Substitutions in an antibody Fv modelled against a DUF3848 domain-containing protein

Target, the DUF3848 domain-containing protein of Agathobacter rectalis: MDENVIEIKKQVRKVIELLEQRIILEPNRPILKTLYDRYMKAEEIISSNEDISKIMISGGCRAYLDAFSDYMNPLLGEMDKAEKMLSNLKK

Starting Fv (each chain numbered sequentially; H: marks heavy, L: light, and target residues have no prefix): VH: EVQLVESGGGLVKPGGSLKLSCAASGFSISDYDMSWVRQTPEKRLEWVATISEDGSEIYYPDSVKGRFTISRDNAKNSLYLQMSSLRSEDTAMYYCARVNPGGYFGRQFRYWGQGTSVTVSS VL: EIVLTQSPALMAASPGEKVTITCSVSLSIKSSSLFWYQQKSETSPKPWIYGASFLASGVPVRFSGSGSGTSYSLTISSMEAEDAATYYCQQVYTDSVTFGGGTKLEIK

Computed backbone of the complex, before any changes:
């Protein structure tokens, strides 16, 4: 497996765990479930060696900030890393 | 496309042994925890074993502990269940299952094979 | 050992009826550790609900899940013929997994 693919998979899985923790704490916030579903699909695409252009996590940080004002939250930072890694892989 | 195909089932006498195989395709099993789950003739679902993606953590319920051994061969993309000291209550359809990643919701079995039938009878 | 008791074991519903299936757990568990599966004849189980209340991908919105502690339920707001199946709850507690006995749901 290419080293860049290994790194984005690790980052995607890290975001998944943070989203799970947030959903447990805030189960009535639909945006968290939406983001979780996107990252679970991204993990599937990466692990199945599907076309990475199908990954739809871009815009997640904007969607988060539309729903939350805690811009220092570690979840936002980890999502930003994942989105940047994906952008670099698509170049 | 994710596929899990079990094999190795059959008829065996009480006290006998059997080794089940599960061939995975469409993904690498090295990325996932893997499990065996069985369904009895009465349609009860029973978890049988789980092995972590690197094989370092292995779990069994008390009902099979000491008699069954789960193993994986990541290079062959395959999962195994070695069964020994078989009893009539081990009669079931045995499924290979892929565990979702994650720490909290990740214990759900996302993909299941078609199963292989094991009958333990005199 | 944690025991999951599903009720009823068997039921039938007409199209359009509301259906509720329950899963009682012998020990209080986190709702994040409670899952539901749908199984149709001659097929393997499919993920249906995770974390007690979140629908798996592709599950119709007429399904919902709820509960906490020792009492959980799966609800179909309006029964459809394709919903006829057996439903199983599952829990995870520490490193152990157990399933409920199943609820067979038939269409009238």
């Amino acid at each position: 497996m290419d080293e860049n693919v290994i790194e984005i998979k690790k980052q995607v899985r890290k975001v998944i765990e943070l989203l799970e923790q947030r959903i447990i704490l805030e189960p009535n916030r639909p945006i968290l479930k939406t983001l979780y579903d996107r990252y679970m699909k991204a993990e599937e695409i990466i692990s199945s060696n599907e076309d990475i252009s199908k990954i739809m996590i871009s815009g997640g940080c904007r969607a988060y900030l539309d729903a939350f004002s805690d811009y220092m939250n570690p979840l936002l930072g980890e999502m930003d890393k994942a989105e940047k890694m994906l952008s670099n892989l698509k170049k | 496309e994710v596929q899990l195909v079990e094999s190795g089932g059959g008829l065996v006498k009480p006290g006998g042994s059997l080794k089940l195989s599960c061939a995975a395709s469409g993904f690498s099993i090295s990325d996932y925890d893997m499990s065996w789950v069985r369904q009895t003739p009465e349609k009860r679902l029973e978890w049988v074993a789980t092995i972590s993606e690197d094989g370092s953590e292995i779990y069994y319920p008390d009902s099979v502990k000491g008699r069954f051994t789960i193993s994986r061969d990541n290079a062959k993309n395959s999962l195994y269940l070695q069964m020994s000291s078989l009893r009539s209550e081990d009669t079931a359809m045995y499924y290979c299952a892929r565990v979702n990643p994650g720490g909290y919701f990740g214990r759900q079995f996302r993909y299941w094979g078609q199963g292989t039938s094991v009958t333990v009878s005199s | 050992e944690i025991v999951l008791t599903q009720s009823p074991a068997l039921m039938a519903a007409s199209p359009g009826e509301k259906v509720t299936i329950t899963c009682s757990v012998s020990l209080s568990i986190k709702s994040s550790s409670l899952f539901w599966y749908q199984q149709k004849s001659e097929t393997s189980p499919k993920p249906w609900i995770y974390g007690a209340s979140f629908l798996a991908s592709g599950v119709p919105v007429r399904f919902s899940g709820s509960g906490s502690g020792t009492s959980y339920s799966l609800t179909i707001s309006s029964m459809e013929a394709e919903d006829a199946a057996t439903y199983y709850c599952q829990q995870v507690y520490t490193d152990s997994v157990t399933f409920g006995g199943g609820t067979k749901l038939e269409i009238k």

All structures and outcomes below were computed predictions, not laboratory measurements.

Round 1. H:F105N replaced a CDR-H3 phenylalanine that lay against E20, I23, I24 and Y36 and hydrogen-bonded to E20 through its backbone. When it was introduced into the parent (the best design so far), predicted binding was greatly weakened. No reliable complex emerged. A small polar amide probably could not cover this largely hydrophobic patch.

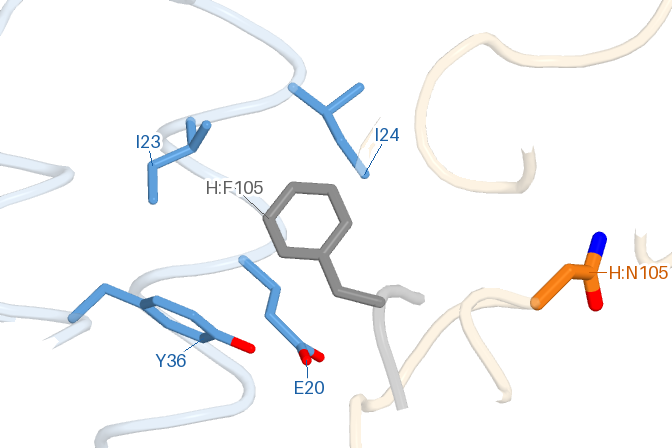
H:F105N overlaid on the parent's pose near E20, I23, I24 and Y36, with the old side chain gray, the new one orange and target residues blue. Dashes in these pictures mark polar contacts in a single prediction; the discussion ignores those that don't recur across predictions.

Round 2. H:D31S and H:P101E were combined. H:D31, in CDR-H1, had a salt bridge to K9 and a backbone hydrogen bond to R13; H:P101, in CDR-H3, rested on R13 and E43. After these swaps, the binder showed a large predicted loss in affinity, and its placement was uncertain. Losing the salt bridge or bringing an acid near E43 could each have been responsible.

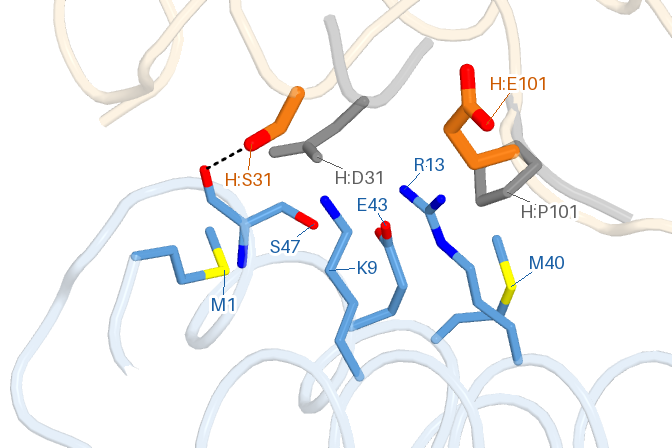
H:D31S and H:P101E with K9, R13, M40 and E43.

Round 3. H:Y104H was paired with L:S32R in CDR-L1. The tyrosine touched E20, Q21 and I24, its backbone bonded to E20, and the serine also met I24. This variant was predicted to be a far worse binder than the parent, with no dependable docking. Histidine and arginine may have been too polar for the surroundings of I24, though their effects were not separated.

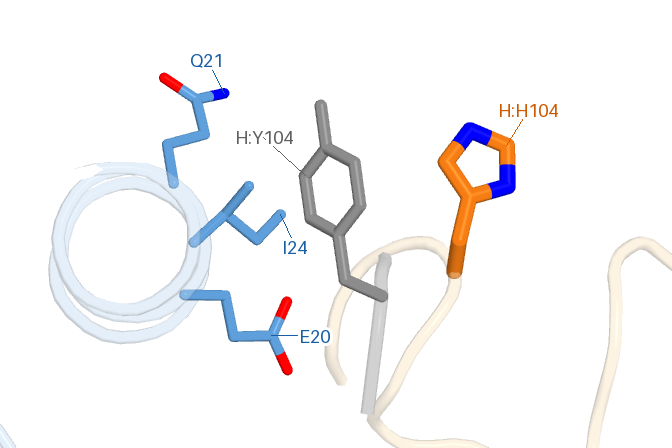
H:Y104H with E20, Q21 and I24.

Round 4. The swaps were H:S28I, H:Y32K, H:Y111E and L:L55M. H:Y32 contacted and hydrogen-bonded to E43 and S47, and H:Y111 did likewise with E44; H:S28 only grazed S47, and L:L55 grazed K33. When all four entered the parent, modelled binding fell sharply and no pose could be trusted. Removing both tyrosines and placing a glutamate near E44 were plausible causes.

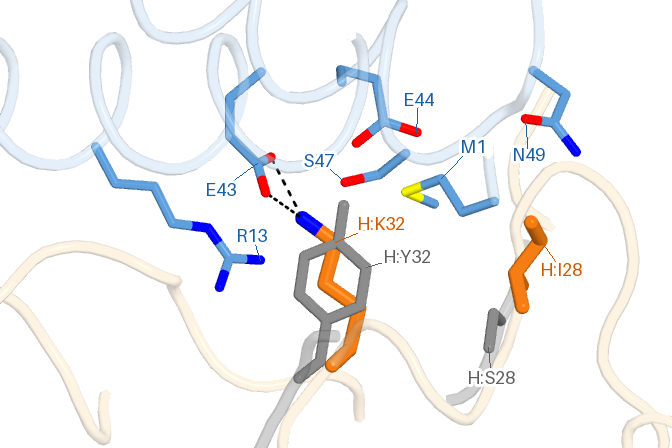
H:Y32K and H:S28I with R13, E43, E44 and S47.

Round 5. H:N100G removed a CDR-H3 side chain that leaned on M40. After this swap, the binder showed a large predicted gain in affinity and became the parent. The glycine made no stable target contact, while H:Y104 lost Q21 and L:Y50 lost a hydrogen bond to D37, so the contacts did not explain the gain. Glycine may have relieved crowding or allowed a more favorable loop conformation.

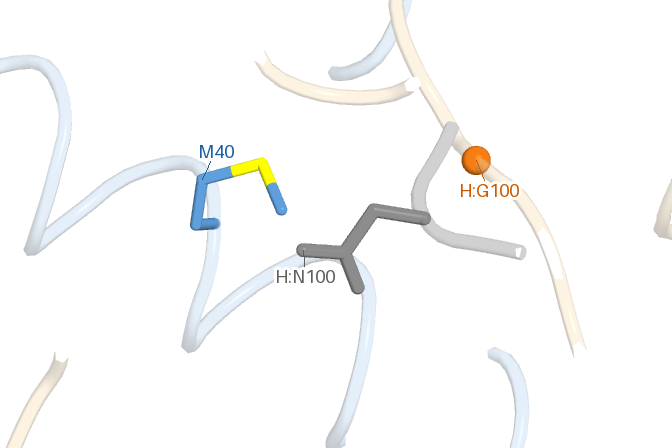
H:N100G with M40.

Round 6. H:Y32D replaced the CDR-H1 tyrosine bonded to E43 and S47. The variant was a worse predicted binder than the parent. The aspartate formed a salt bridge with R13 but sat near the like-charged E43. H:R110 similarly paired with E43 while approaching R13, and H:G106 gained a backbone bond to Y36. Meanwhile, the salt bridges from H:E53 to R13 and H:R98 to E44 disappeared, as did the backbone bond from H:G26 to S48. A neutral hydrogen-bonding ring seemed better suited to this mixture of charges.

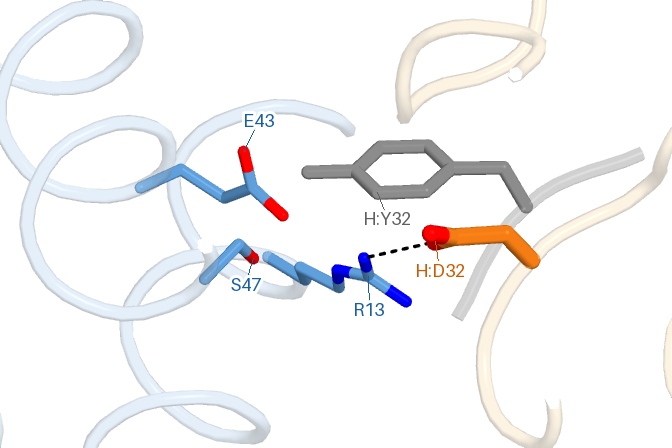
H:Y32D with R13, E43 and S47.

Round 7. H:D31S and H:Y104K altered the salt-bridge partner of K9 and the ring lying on E20 and I24. When they were introduced, predicted binding was severely weakened, leaving no credible pose. Any attraction between lysine and E20 apparently did not offset the lost charge pair, the lost ring, or both.

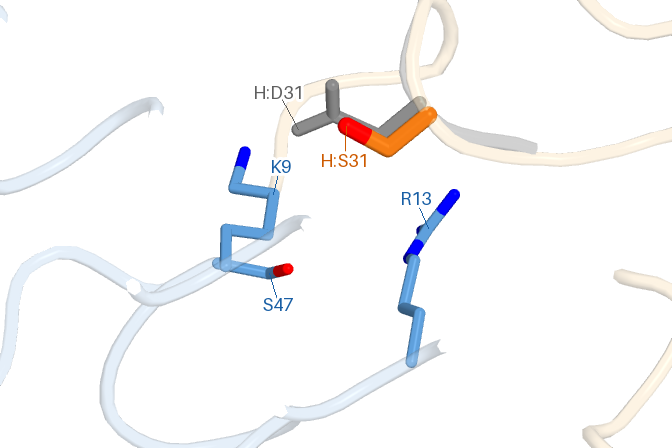
H:D31S overlaid on the parent's pose near K9, R13 and S47.

Round 8. H:G26S, H:Y32F, H:G106P and H:R110V each changed a hydrogen-bonding residue. The backbones of H:G26 and H:G106 bonded to S48 and E20, respectively, H:Y32 to E43 and S47, and H:R110 to Y36. After these swaps, computed affinity dropped steeply and the complex was not reliably modelled. Phenylalanine lacks tyrosine's hydroxyl, and proline has no backbone NH to donate, but no single cause could be assigned.

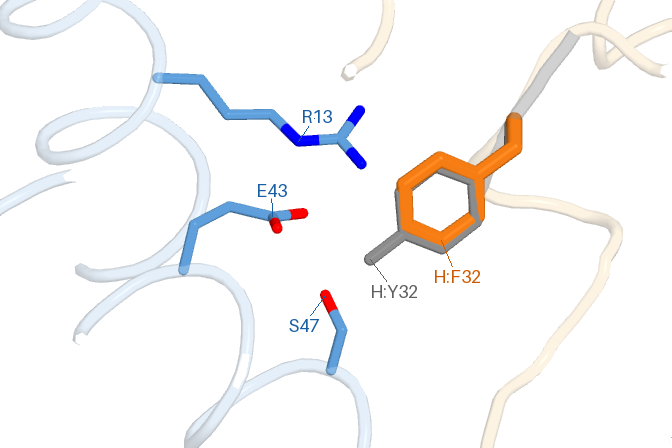
H:Y32F overlaid on the parent's pose near R13, E43 and S47.

Round 9. H:G103S, H:Y104I and H:R110K in CDR-H3 accompanied L:L55K in CDR-L2. H:G103 and H:Y104 bonded to E20 through their backbones, the tyrosine also covered E20 and I24, H:R110 bonded to Y36, and L:L55 skimmed K33. The variant was a better predicted binder than the parent, and all four swaps were carried forward. H:S103 kept the E20 bond and added backbone and side-chain bonds to E17, while H:I104 preserved the tyrosine's contacts. H:K110 lay on M40 instead of bonding to Y36, and L:K55 remained marginal. The bonds to E17 offered a plausible explanation, although the serine was never tested alone.

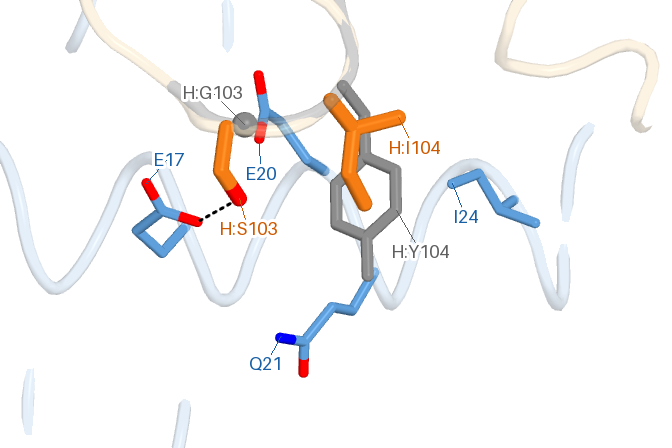
H:Y104I and H:G103S with E17, E20, Q21 and I24.

Round 10. H:G102Y put a ring on a CDR-H3 glycine that lightly brushed I16, E17 and E20. When it was added to the parent, predicted binding was much weaker, and no convincing arrangement was found. The loop probably ran too close to the target helix to admit a large side chain, or needed glycine's backbone freedom.

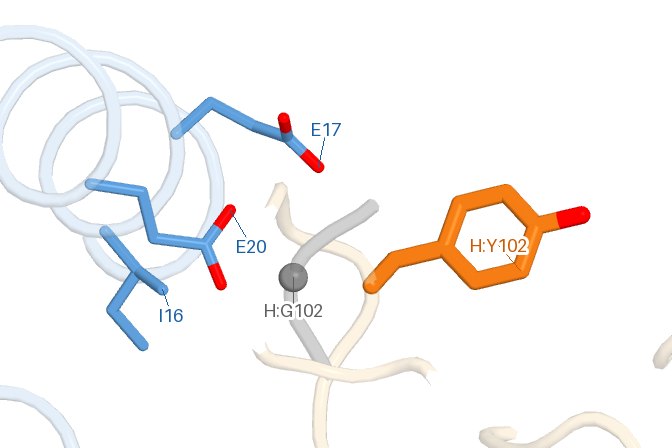
H:G102Y overlaid on the parent's pose near I16, E17 and E20.

Round 11. H:S28K, H:Y32A, H:F105N and L:S32N were made together. H:S28 lay at the edge of S47, H:Y32 bonded to E43 and S47, H:F105 covered E20, I23, I24 and Y36, and L:S32 touched I24. After these swaps, the binder showed a large predicted loss in affinity, without a dependable pose. H:F105N had done as much alone in round 1, so little could be inferred about the other three.

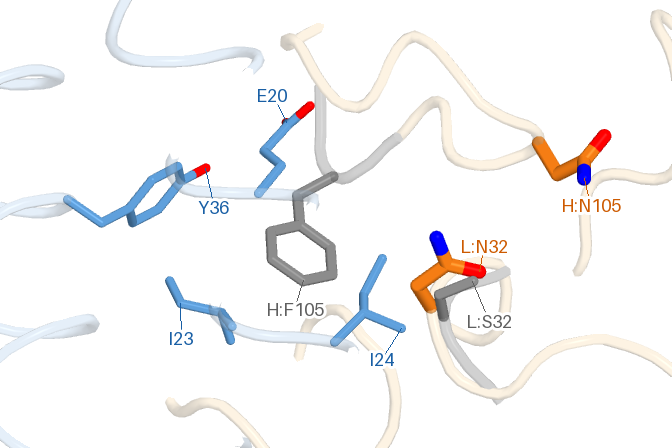
H:F105N and L:S32N overlaid on the parent's pose near E20, I23, I24 and Y36.

Round 12. H:V99K changed a CDR-H3 residue with no persistent target contact, and L:F54L changed a CDR-L2 ring resting on I23, P27 and K33. The variant was predicted to bind better than the parent and replaced it. H:K99 likewise made no lasting contact, and L:L54 retained only K33. L:K55 gained a backbone hydrogen bond to K33, while H:G106 lost its bond to E20. These contacts gave no clear explanation; an indirect adjustment of the loops was possible.

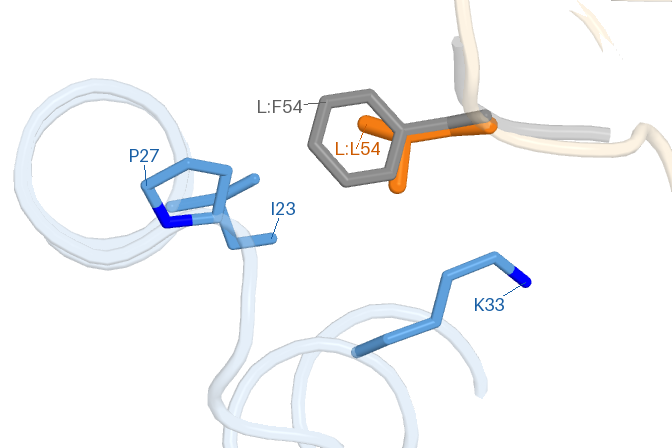
L:F54L with I23, P27 and K33.

Round 13. H:F105M replaced the ring that now lay on E20, I23 and Y36. When it was introduced, modelled binding was greatly weakened. Methionine kept the backbone bond to E20 and the contacts with E20 and I23, and H:G106 regained its E20 bond, but contact with Y36 was lost. Taken with round 1, this suggested that the site needed a broad aromatic side chain reaching Y36, beyond hydrophobicity alone.

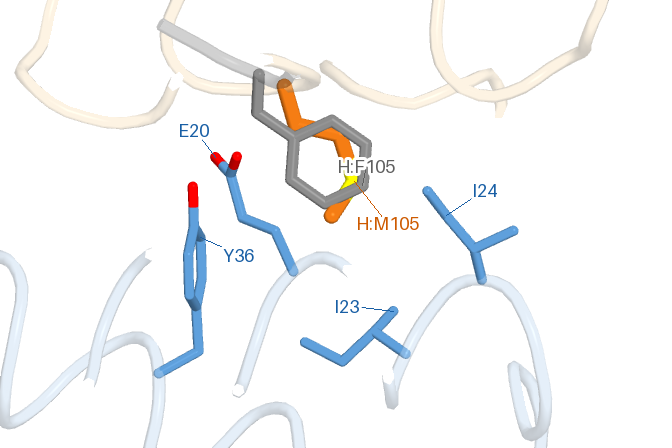
H:F105M with E20, I23, I24 and Y36.

Round 14. L:T94N altered a CDR-L3 residue that did not consistently meet the target. After the swap, predicted affinity was about level with that of the parent, which was retained. Asparagine made no stable contact either, as expected of a position outside the interface.

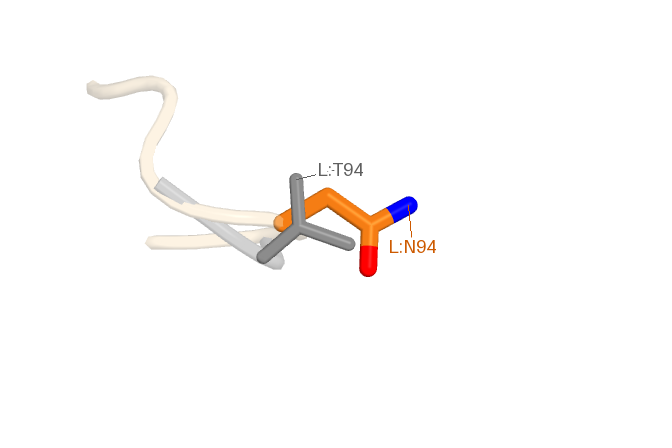
L:T94N, with no target residue close enough to be drawn.

Round 15. H:G26H and H:G102E replaced the CDR-H1 glycine whose backbone bonded to S48 and the CDR-H3 glycine bordering I16, E17 and E20. The variant was a far worse predicted binder than the parent. H:H26 kept the S48 bond, and H:E102 grazed R13 and E17. H:S103 lost both bonds to E17 and exchanged its backbone bond to E20 for a side-chain one, while L:L54 picked up I23. As in round 10, a side chain at H:102 probably disturbed the loop, here adding an acid near E17, although the histidine could also have contributed.

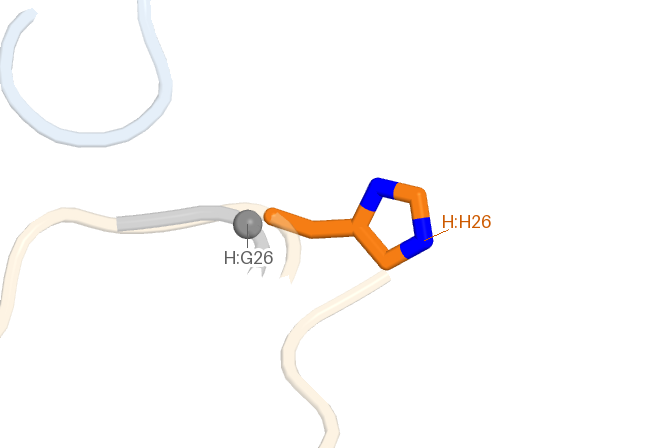
H:G26H, with no target residue close enough to be drawn.

Round 16. L:Y50S and L:L54T shortened a framework tyrosine lying against Y36 and made the leucine on K33 more polar. When both were introduced, predicted binding was weakened. The threonine still touched K33, but the serine had no steady contact. Lost aromatic packing against Y36 was the likelier cause, though it was not isolated.

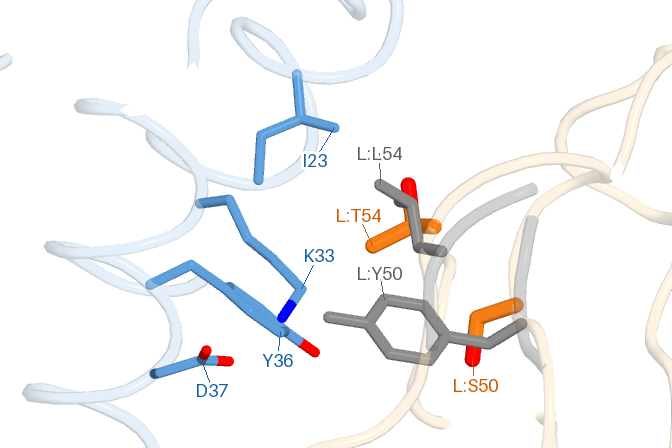
L:L54T and L:Y50S with I23, K33, Y36 and D37.

Round 17. H:I104V trimmed the isoleucine on E20 and I24, and L:L54F restored the starting residue beside K33. After these swaps, the binder showed approximate parity in predicted affinity, and the parent was kept. Valine preserved the isoleucine's contacts, and phenylalanine recovered I23 and P27. Both positions seemed to tolerate some variation in hydrophobic size, unless opposing effects had cancelled.

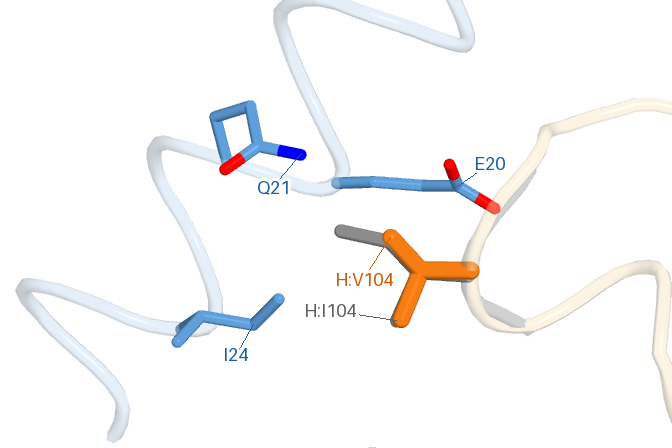
H:I104V with E20, Q21 and I24.

The best design was that of round 12, carrying H:V99K, H:N100G, H:G103S, H:Y104I, H:R110K, L:F54L and L:L55K. Its interface was modelled with confidence, and it was predicted to bind far better than the starting Fv.

Final sequence: VH: EVQLVESGGGLVKPGGSLKLSCAASGFSISDYDMSWVRQTPEKRLEWVATISEDGSEIYYPDSVKGRFTISRDNAKNSLYLQMSSLRSEDTAMYYCARKGPGSIFGRQFKYWGQGTSVTVSS VL: EIVLTQSPALMAASPGEKVTITCSVSLSIKSSSLFWYQQKSETSPKPWIYGASLKASGVPVRFSGSGSGTSYSLTISSMEAEDAATYYCQQVYTDSVTFGGGTKLEIK

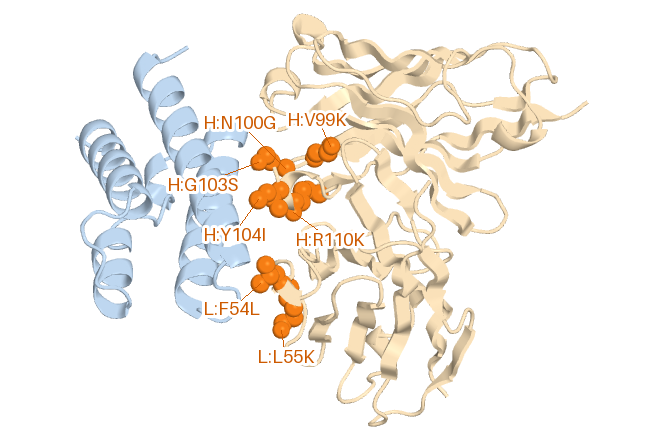
The final complex, with the target pale blue, the binder pale orange and side chains that differ from the start shown as orange spheres.

Overall, the predictions favored a CDR-H3 fitted closely to the target's helical surface, with glycines at H:100 and H:102 and the backbone of H:103 to H:105 bonded to E20. Phenylalanine at H:105, against I23 and Y36, was the clearest side-chain requirement. With less direct support, they favored a small hydrogen-bond donor at H:103 for E17, a hydrophobic residue at H:104 for I24, and tyrosine at L:50 for Y36.

Around this core, the favored designs kept H:D31 paired with K9, H:E53 with R13 and H:R98 with E44. They also kept H:P101 against R13, M40 and E43, and hydrogen-bonding tyrosines at H:32 and H:111 facing E43, S47 and E44. Several of these were changed only in combination, or not at all. The predictions argued against bulk at H:102, loss of the ring at H:105, polar replacements beside I24, and new acids near E17, E43 or E44.